Client: The target is a DUF2690 domain-containing protein from Mycobacterium: MFATKFAAAAAAVTAMLAASTGVAHAEATAPVGFWTTGTGSEQLLVSQSGCSLANAAGVPTTSGPCAWNPTSRGGILTIMSSQTYRPAPVYFNVVWVNQSTITVEGDVFYRR

My starting antibody Fv is: VH: EVQLVQSGAEVKKPGASVKVSCKASGYTFTERAMHWVRQAPGQGLEWIGYIDVSLNEATYRRKFQGRVTMTADTSTSTVYMELSSLRSEDTAVYYCARWLLPVRPRGALAYWGQGTLVTVSS VL: DVQVTQSPSSLSASVGDRVTITCRSSQSLYDFILGNSLSWYLHKPGKAPQLLIYEASTRASGVPDRFSGSGSGTDFTLTISSLQPEDFATYYCQQGRFSPPTFGQGTKVEIK

Folding the sequences together gives this model.
Amino acid sequence: MFATKFAAAAAAVTAMLAASTGVAHAEATAPVGFWTTGTGSEQLLVSQSGCSLANAAGVPTTSGPCAWNPTSRGGILTIMSSQTYRPAPVYFNVVWVNQSTITVEGDVFYRR
Amino acid sequence: EVQLVQSGAEVKKPGASVKVSCKASGYTFTERAMHWVRQAPGQGLEWIGYIDVSLNEATYRRKFQGRVTMTADTSTSTVYMELSSLRSEDTAVYYCARWLLPVRPRGALAYWGQGTLVTVSS
Amino acid sequence: DVQVTQSPSSLSASVGDRVTITCRSSQSLYDFILGNSLSWYLHKPGKAPQLLIYEASTRASGVPDRFSGSGSGTDFTLTISSLQPEDFATYYCQQGRFSPPTFGQGTKVEIK
């Protein structure tokens, strides 16, 4: 049961990493990279090994599986908890502002 | 020191529109989303939507889709919410609000405007 | 939409009483990465809502320690250990995990 959802998520993550190499399509590329808020209060890593979050103190993060469901200018970034018997997804609305800037739920993150 | 200051109370007739402003200070205006929440008399709190200030683009709760428009003016650090085709049930206090932090805690509205009473009556 | 339901809808209490309000969510608000996305607010007529508790149990800045939150997943509790005159208000829980964010119907705490 996890395999079906994670297989779709894993395929989306794989396409996300491939698309981040600059191939232009009708759908927005996944936001692969390391991103921080302007004040550095929060950090977001999107990579092939998963997604991770950290606060300003740099509290260690763990990779959770993540997936990208694109739209024309952004998409839904999904992070899956791996701690529970049944994973519970968390969804983030992401929109590209430009190649070095995204918004996550309307808040700005800068590529670092 | 984050402050959100809203425009004054409005009285409107059914079918009219109202535009409420929310002026922000104490942070980088273009970096943070602004949310809107309302409370009708005798009712609980109801989320309306948010505006992505950097893109000047909004996301609305489905029930308000088509009647609400949110915009931002970066030159004045002000967000506007316009509600059209007003009905008596739109009588409420309207609040602008901002999350504490961008990602975590998720959805915690830490900063609130003082509220704007909008009364819709014939 | 994910519903959050408070109990009781109202209560009468005296200064010095211990007050307990519960909030139940129709879906789990727990995520390993983001914790429990459940907040508590105090609201008085004519004033803006005030954030009391976020992530189920963390007090917001400036909130007295008589306010505490507990619970995880679907069941949450706000406790006021010794009710003060300024605590007579309406209290709301709010889930932030799912869009749209939703508020409980409120619990009015009245002077006995």

Where do they meet?

Consultant: On the target's strands and neighbouring loops. Numbering sequentially along each chain, VH residues 31 to 33 pair backbones with target G106 to V108. VH CDR-H3 reaches target E42 and a hydrophobic patch of L53, F92 and F109, while VL CDR-L1 covers target I79 and V90. All structures and binding outcomes here come from computation, not experiment.

Client: What does VH L55E with VL F32L/I33V do?

Consultant: It is expected to be a much weaker binder than the start. Originally, VH L55 rests on target V95 and V97, VL F32 on target S81 and Q83, and VL I33 on target L53 and I79. The variant has no reliable pose, so a penalty for charge beside the valines is only a guess.

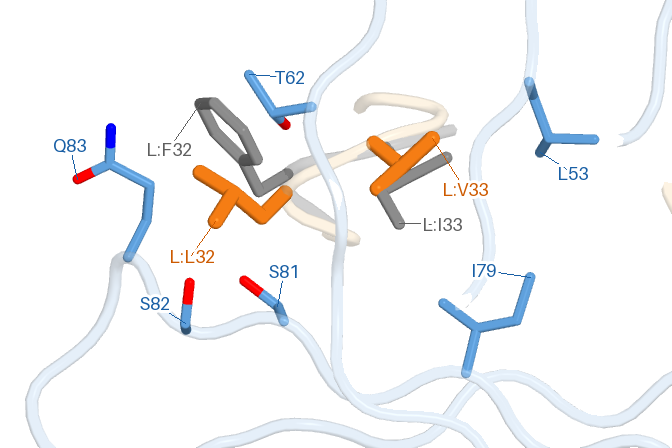
VL F32L/I33V overlaid on the starting pose near target L53, I79, S81 and Q83, with old side chains gray, new ones orange and target residues blue. Only one of the repeated predictions is pictured each time, with dashes for its possible hydrogen bonds; some don't hold up in repeat predictions, and the text doesn't count them.

Client: And VL D31N alone?

Consultant: That is expected to be a stronger binder, and becomes the current lead. Asparagine keeps the contact with target V90 and adds a hydrogen bond to the target A88 backbone. Its amide can donate a hydrogen bond where aspartate cannot, which probably explains the gain.

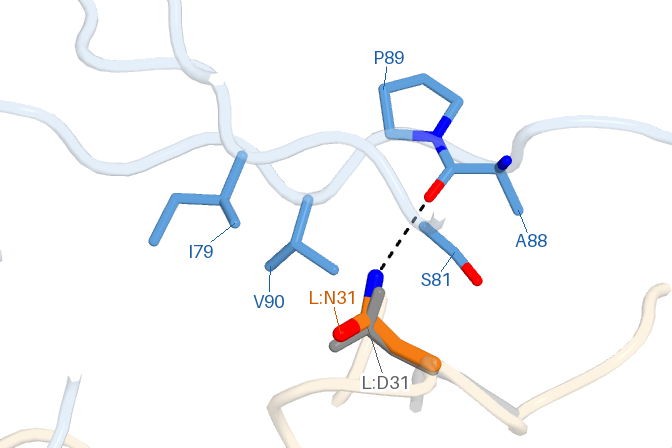
VL D31N beside target A88, P89 and V90.

Client: What about VH R32Y/S54N with VL F32D?

Consultant: Expect a much weaker binder than the current lead. Tyrosine cannot keep VH R32's salt bridge to target D107, and aspartate removes the VL ring lying against target S81 and Q83. Without a dependable pose, I cannot apportion the loss.

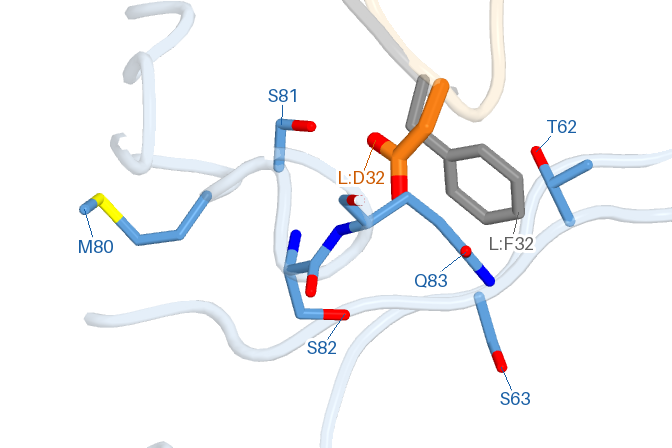
VL F32D overlaid on the lead's pose near target S81 and Q83.

Client: How does VH E31R with VL I33L/L34F fare?

Consultant: It too is expected to bind much more weakly, and its placement is uncertain. In the lead, VH E31 hydrogen-bonds to target Y110, VL I33 touches target S63 and I79, and VL L34 meets target V90 and F92. Reversed charge or altered shapes could upset those fits.

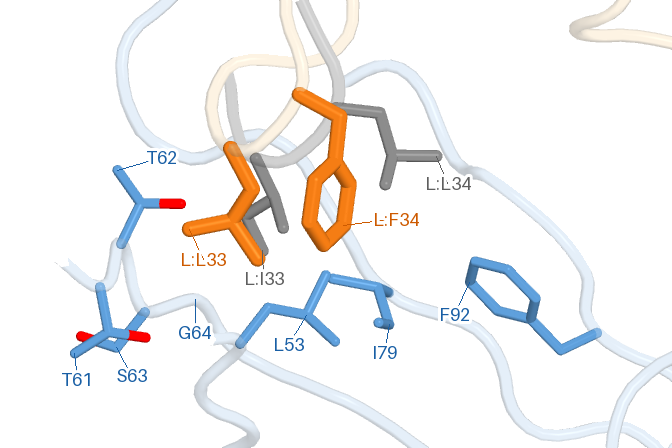
VL I33L/L34F overlaid on the lead's pose near target S63, I79 and F92.

Client: VH V103D with VL N31H/F32R?

Consultant: The prediction is a much weaker binder, with no settled pose. VH V103 sits against target L53, F92, F109 and E42, so aspartate would plausibly suffer both burial and repulsion. The VL edits may also contribute.

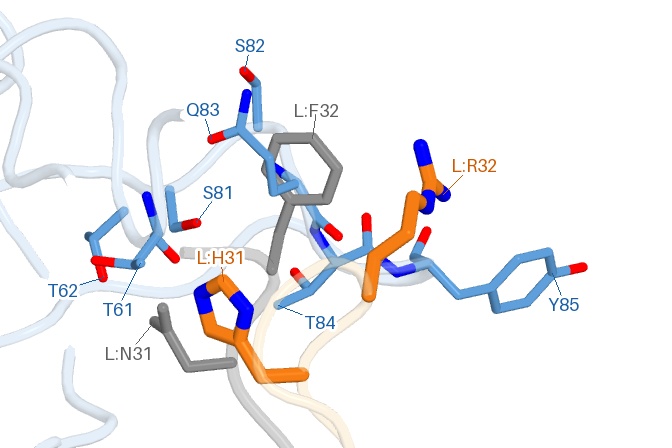
VL N31H/F32R with target T62, S81 and Q83.

Client: Suppose we take VH S54D/R104Y with VL F32Y.

Consultant: That design is expected to be a far weaker binder. VH S54 only grazes the target, VH R104 bonds to target E42 through its backbone, and VL F32 leans on target S81 and Q83. These contacts offer no clear cause, and the new ones are unresolved.

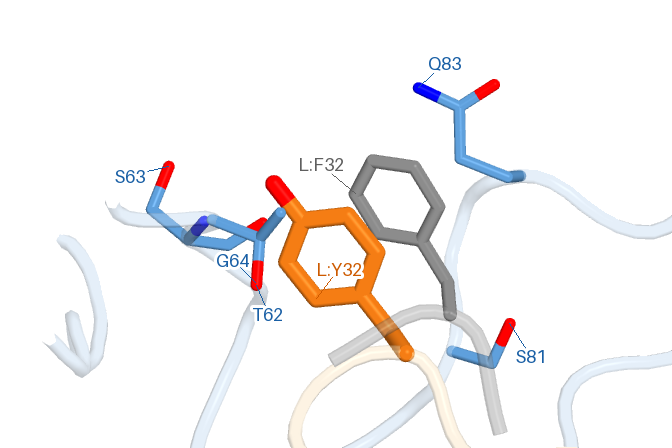
VL F32Y overlaid on the lead's pose near target S63, S81 and Q83.

Client: What happens with VH R32P/S54K/L101S?

Consultant: A much weaker binder is expected, without a trustworthy pose. VH S54 and L101 make little contact beforehand. Proline removes the salt bridge to target D107 and might distort the backbone pairing, though its effect is not isolated.

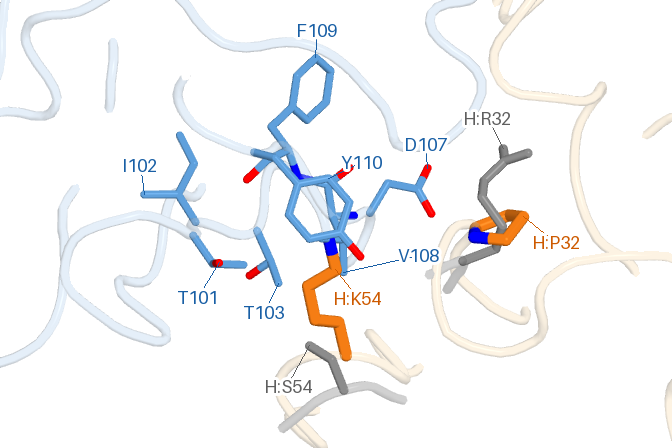
VH R32P/S54K overlaid on the lead's pose near target T103, D107 and V108.

Client: And VH E57W/W99H with VL I33N?

Consultant: Predicted binding is again much weaker. The edits give up VH E57's salt bridge to target R73, shrink VH W99 against target E105, and put a polar group by target I79. Any could matter, since no convincing pose emerges.

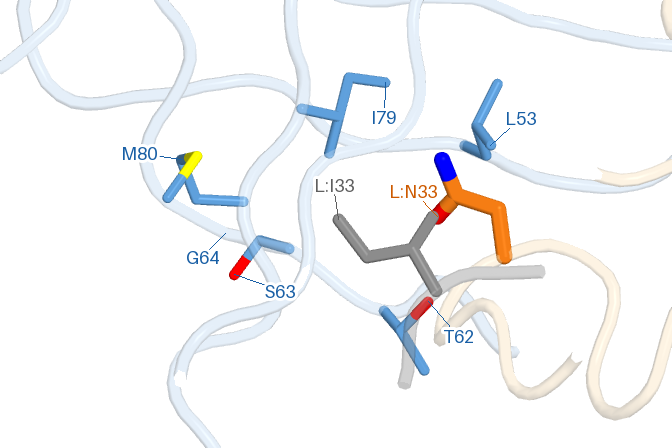
VL I33N overlaid on the lead's pose near target S63 and I79.

Client: What does VH P102K do by itself?

Consultant: It is expected to make a much weaker binder. Proline nestles against target T37, D107 and F109, whereas the lysine design cannot be placed reliably. I infer that proline's compact shape or rigidity matters more than a positive charge near target D107.

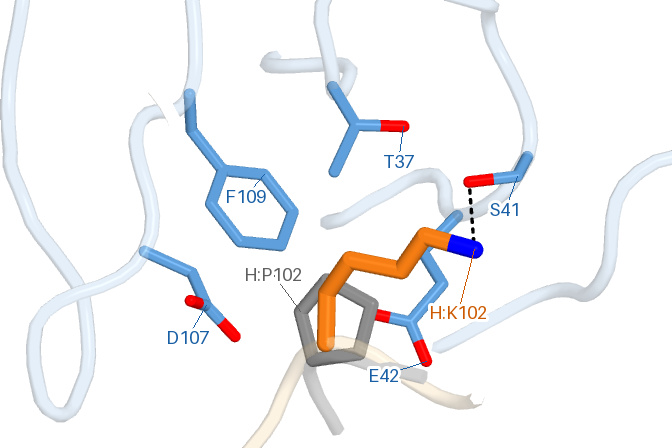
VH P102K with target T37, D107 and F109.

Client: How about VH V103L/R104Q with VL N31D?

Consultant: It is expected to be a comparable binder, so the current lead stays. Both VH positions keep their backbone hydrogen bonds to target E42, and leucine trades target L53 for V104 while retaining F92 and F109. VL D31 loses the bond to target A88, so the VH edits may be compensating.

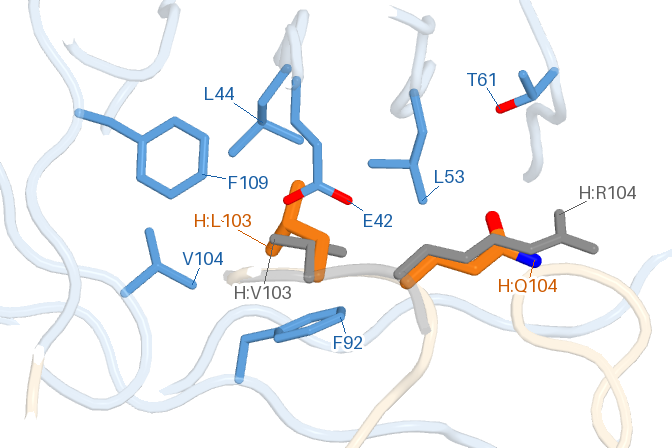
VH V103L/R104Q with target E42, F92, V104 and F109.

Client: VH S54L/L101N with VL F98Y?

Consultant: This is expected to be a stronger binder, and all three edits enter the current lead. VH L54 lies against target V97 and V108, which serine hardly reaches. VH N101 only brushes target E42, and neither ring at VL 98 makes lasting contact. The added hydrophobic packing is the likeliest cause, but no design isolates it.

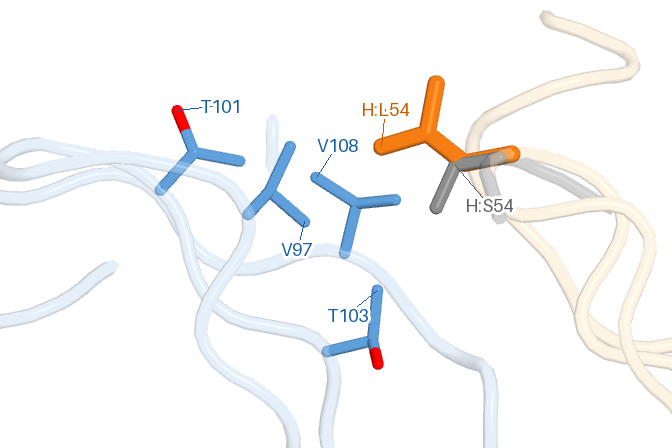
VH S54L beside target V97 and V108.

Client: What comes of VH E31D/Y50L with VL L34G?

Consultant: A weaker binder is expected. VH D31 keeps its hydrogen bonds but loses packing against target V108 and Y110, and VH L50 scarcely reaches target E105. VL G34 gives up target V90 and F92, and VL N31 loses its bond to target A88. New contacts from VL F32 apparently cannot make up for the smaller side chains.

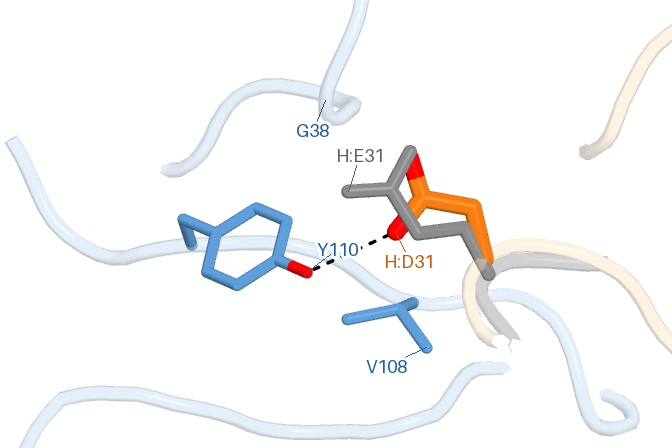
VH E31D beside target V108 and Y110.

Client: And VH E31T/R106S with VL N31D?

Consultant: That is expected to be a much weaker binder. VH T31 keeps the backbone pairing but loses target Y110. VH S106 abandons arginine's packing against target V90 and F92 and its hydrogen bond to the target Y91 backbone. VL D31 bonds to target S81 instead of the I79 and A88 backbones. These losses probably add up.

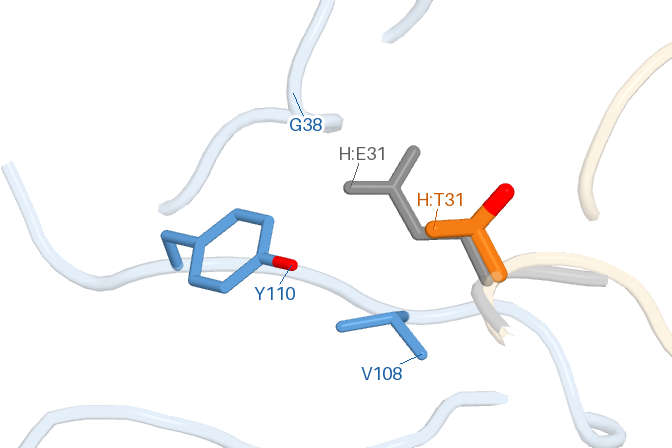
VH E31T beside target V108 and Y110.

Client: What about VH Y50Q/V103K with VL Y30F?

Consultant: Expect a far weaker binder, with no credible pose. In the lead, VH Y50 rests on target E105 and VL Y30 skims target A88. Lysine at VH 103 would bring charge into the hydrophobic patch, a plausible but unproven cause.

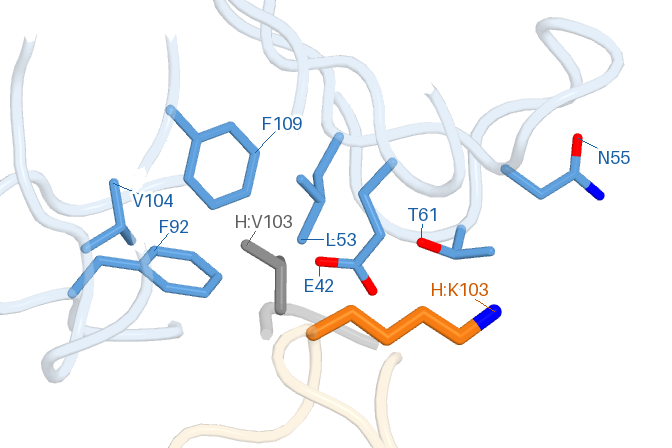
VH V103K with target E42, L53, F92 and F109.

Client: How does VH D52N/N101L/V103L compare?

Consultant: It is expected to be a stronger binder and takes over as the current lead. VH N52 keeps aspartate's contacts with target T103 and G106. The restored VH L101 now presses against target E42, as does VH L103, which also retains target L53, F92 and F109. Fuller packing may explain the gain, as may removing a negative charge near an acidic stretch of the target.

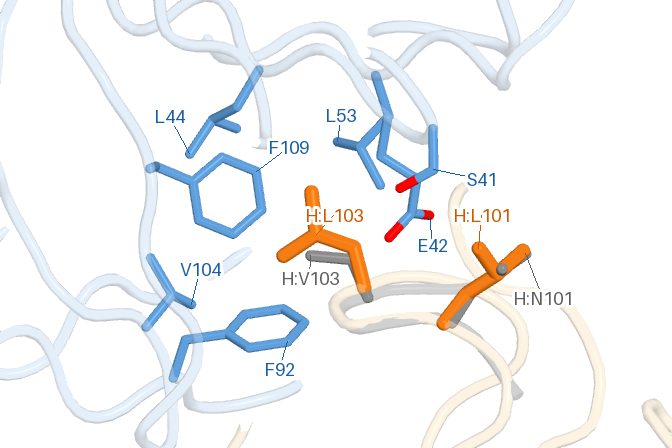
VH N101L/V103L with target E42, L53, F92 and F109.

Client: And VL R97F alone?

Consultant: Neither a stronger nor a weaker binder is expected, so arginine stays. Phenylalanine preserves the packing against target A88 and V90 but drops the hydrogen bond to the target P89 backbone. Perhaps that bond adds little, or the ring offsets its loss.

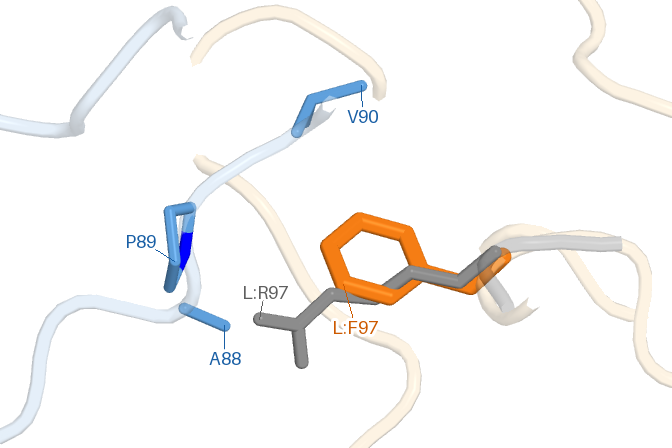
VL R97F beside target A88, P89 and V90.

Client: What does VH A33I/E57W/L103R do?

Consultant: It is expected to be a much weaker binder, and its pose is undetermined. Isoleucine could crowd the spot where VH A33 pairs with target G106, tryptophan forfeits the salt bridge to target R73, and arginine brings charge to the hydrophobic patch.

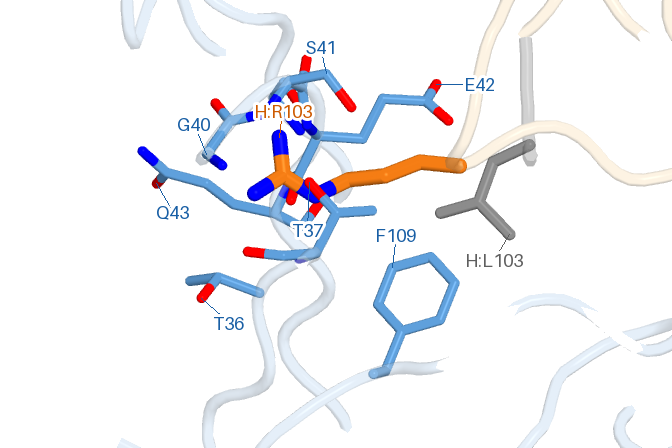
VH L103R overlaid on the lead's pose near target T37, E42 and F109.

Client: Which design comes out best overall?

Consultant: The one carrying VH D52N/S54L/V103L and VL D31N/F98Y, which is expected to be a much stronger binder than the start and has a confidently predicted interface. Its sequence is: VH: EVQLVQSGAEVKKPGASVKVSCKASGYTFTERAMHWVRQAPGQGLEWIGYINVLLNEATYRRKFQGRVTMTADTSTSTVYMELSSLRSEDTAVYYCARWLLPLRPRGALAYWGQGTLVTVSS VL: DVQVTQSPSSLSASVGDRVTITCRSSQSLYNFILGNSLSWYLHKPGKAPQLLIYEASTRASGVPDRFSGSGSGTDFTLTISSLQPEDFATYYCQQGRYSPPTFGQGTKVEIK

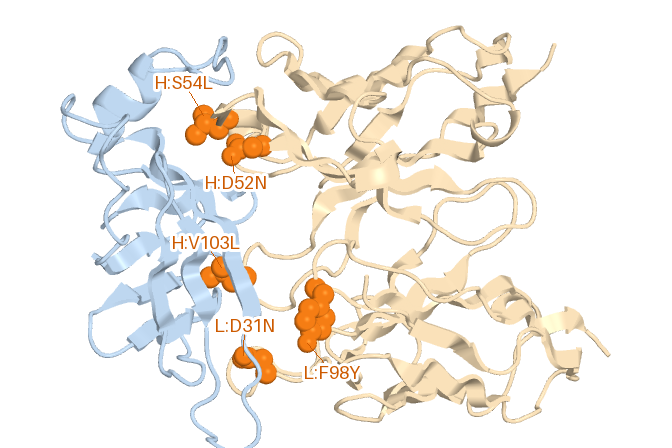
The final complex, with the target pale blue, the binder pale orange and side chains that differ from the start as orange spheres.

Client: So what does this target want from a binder?

Consultant: The predictions favor hydrophobic packing bordered by hydrogen bonds. That means proline at VH 102, an aliphatic residue such as leucine at VH 103 against target L53, F92 and F109, and leucines at VH 54 and 55 over target V95, V97 and V108. VL I33 and L34 extend that cover to target I79 and V90.

Among polar contacts, they favor an amide at VL 31 for the target backbone at A88. They also support keeping VH E31 for target Y110, VH R106 for the target Y91 backbone, a small VH A33, and the salt bridges from VH R32 and E57 to target D107 and R73. VL 97 accepts arginine or phenylalanine.

They disfavor lysine at VH 102 and, less certainly because those edits come in groups, either charge at VH 103, polar replacements in the hydrophobic contacts, and shorter side chains at VH 31, VH 106 or VL 34.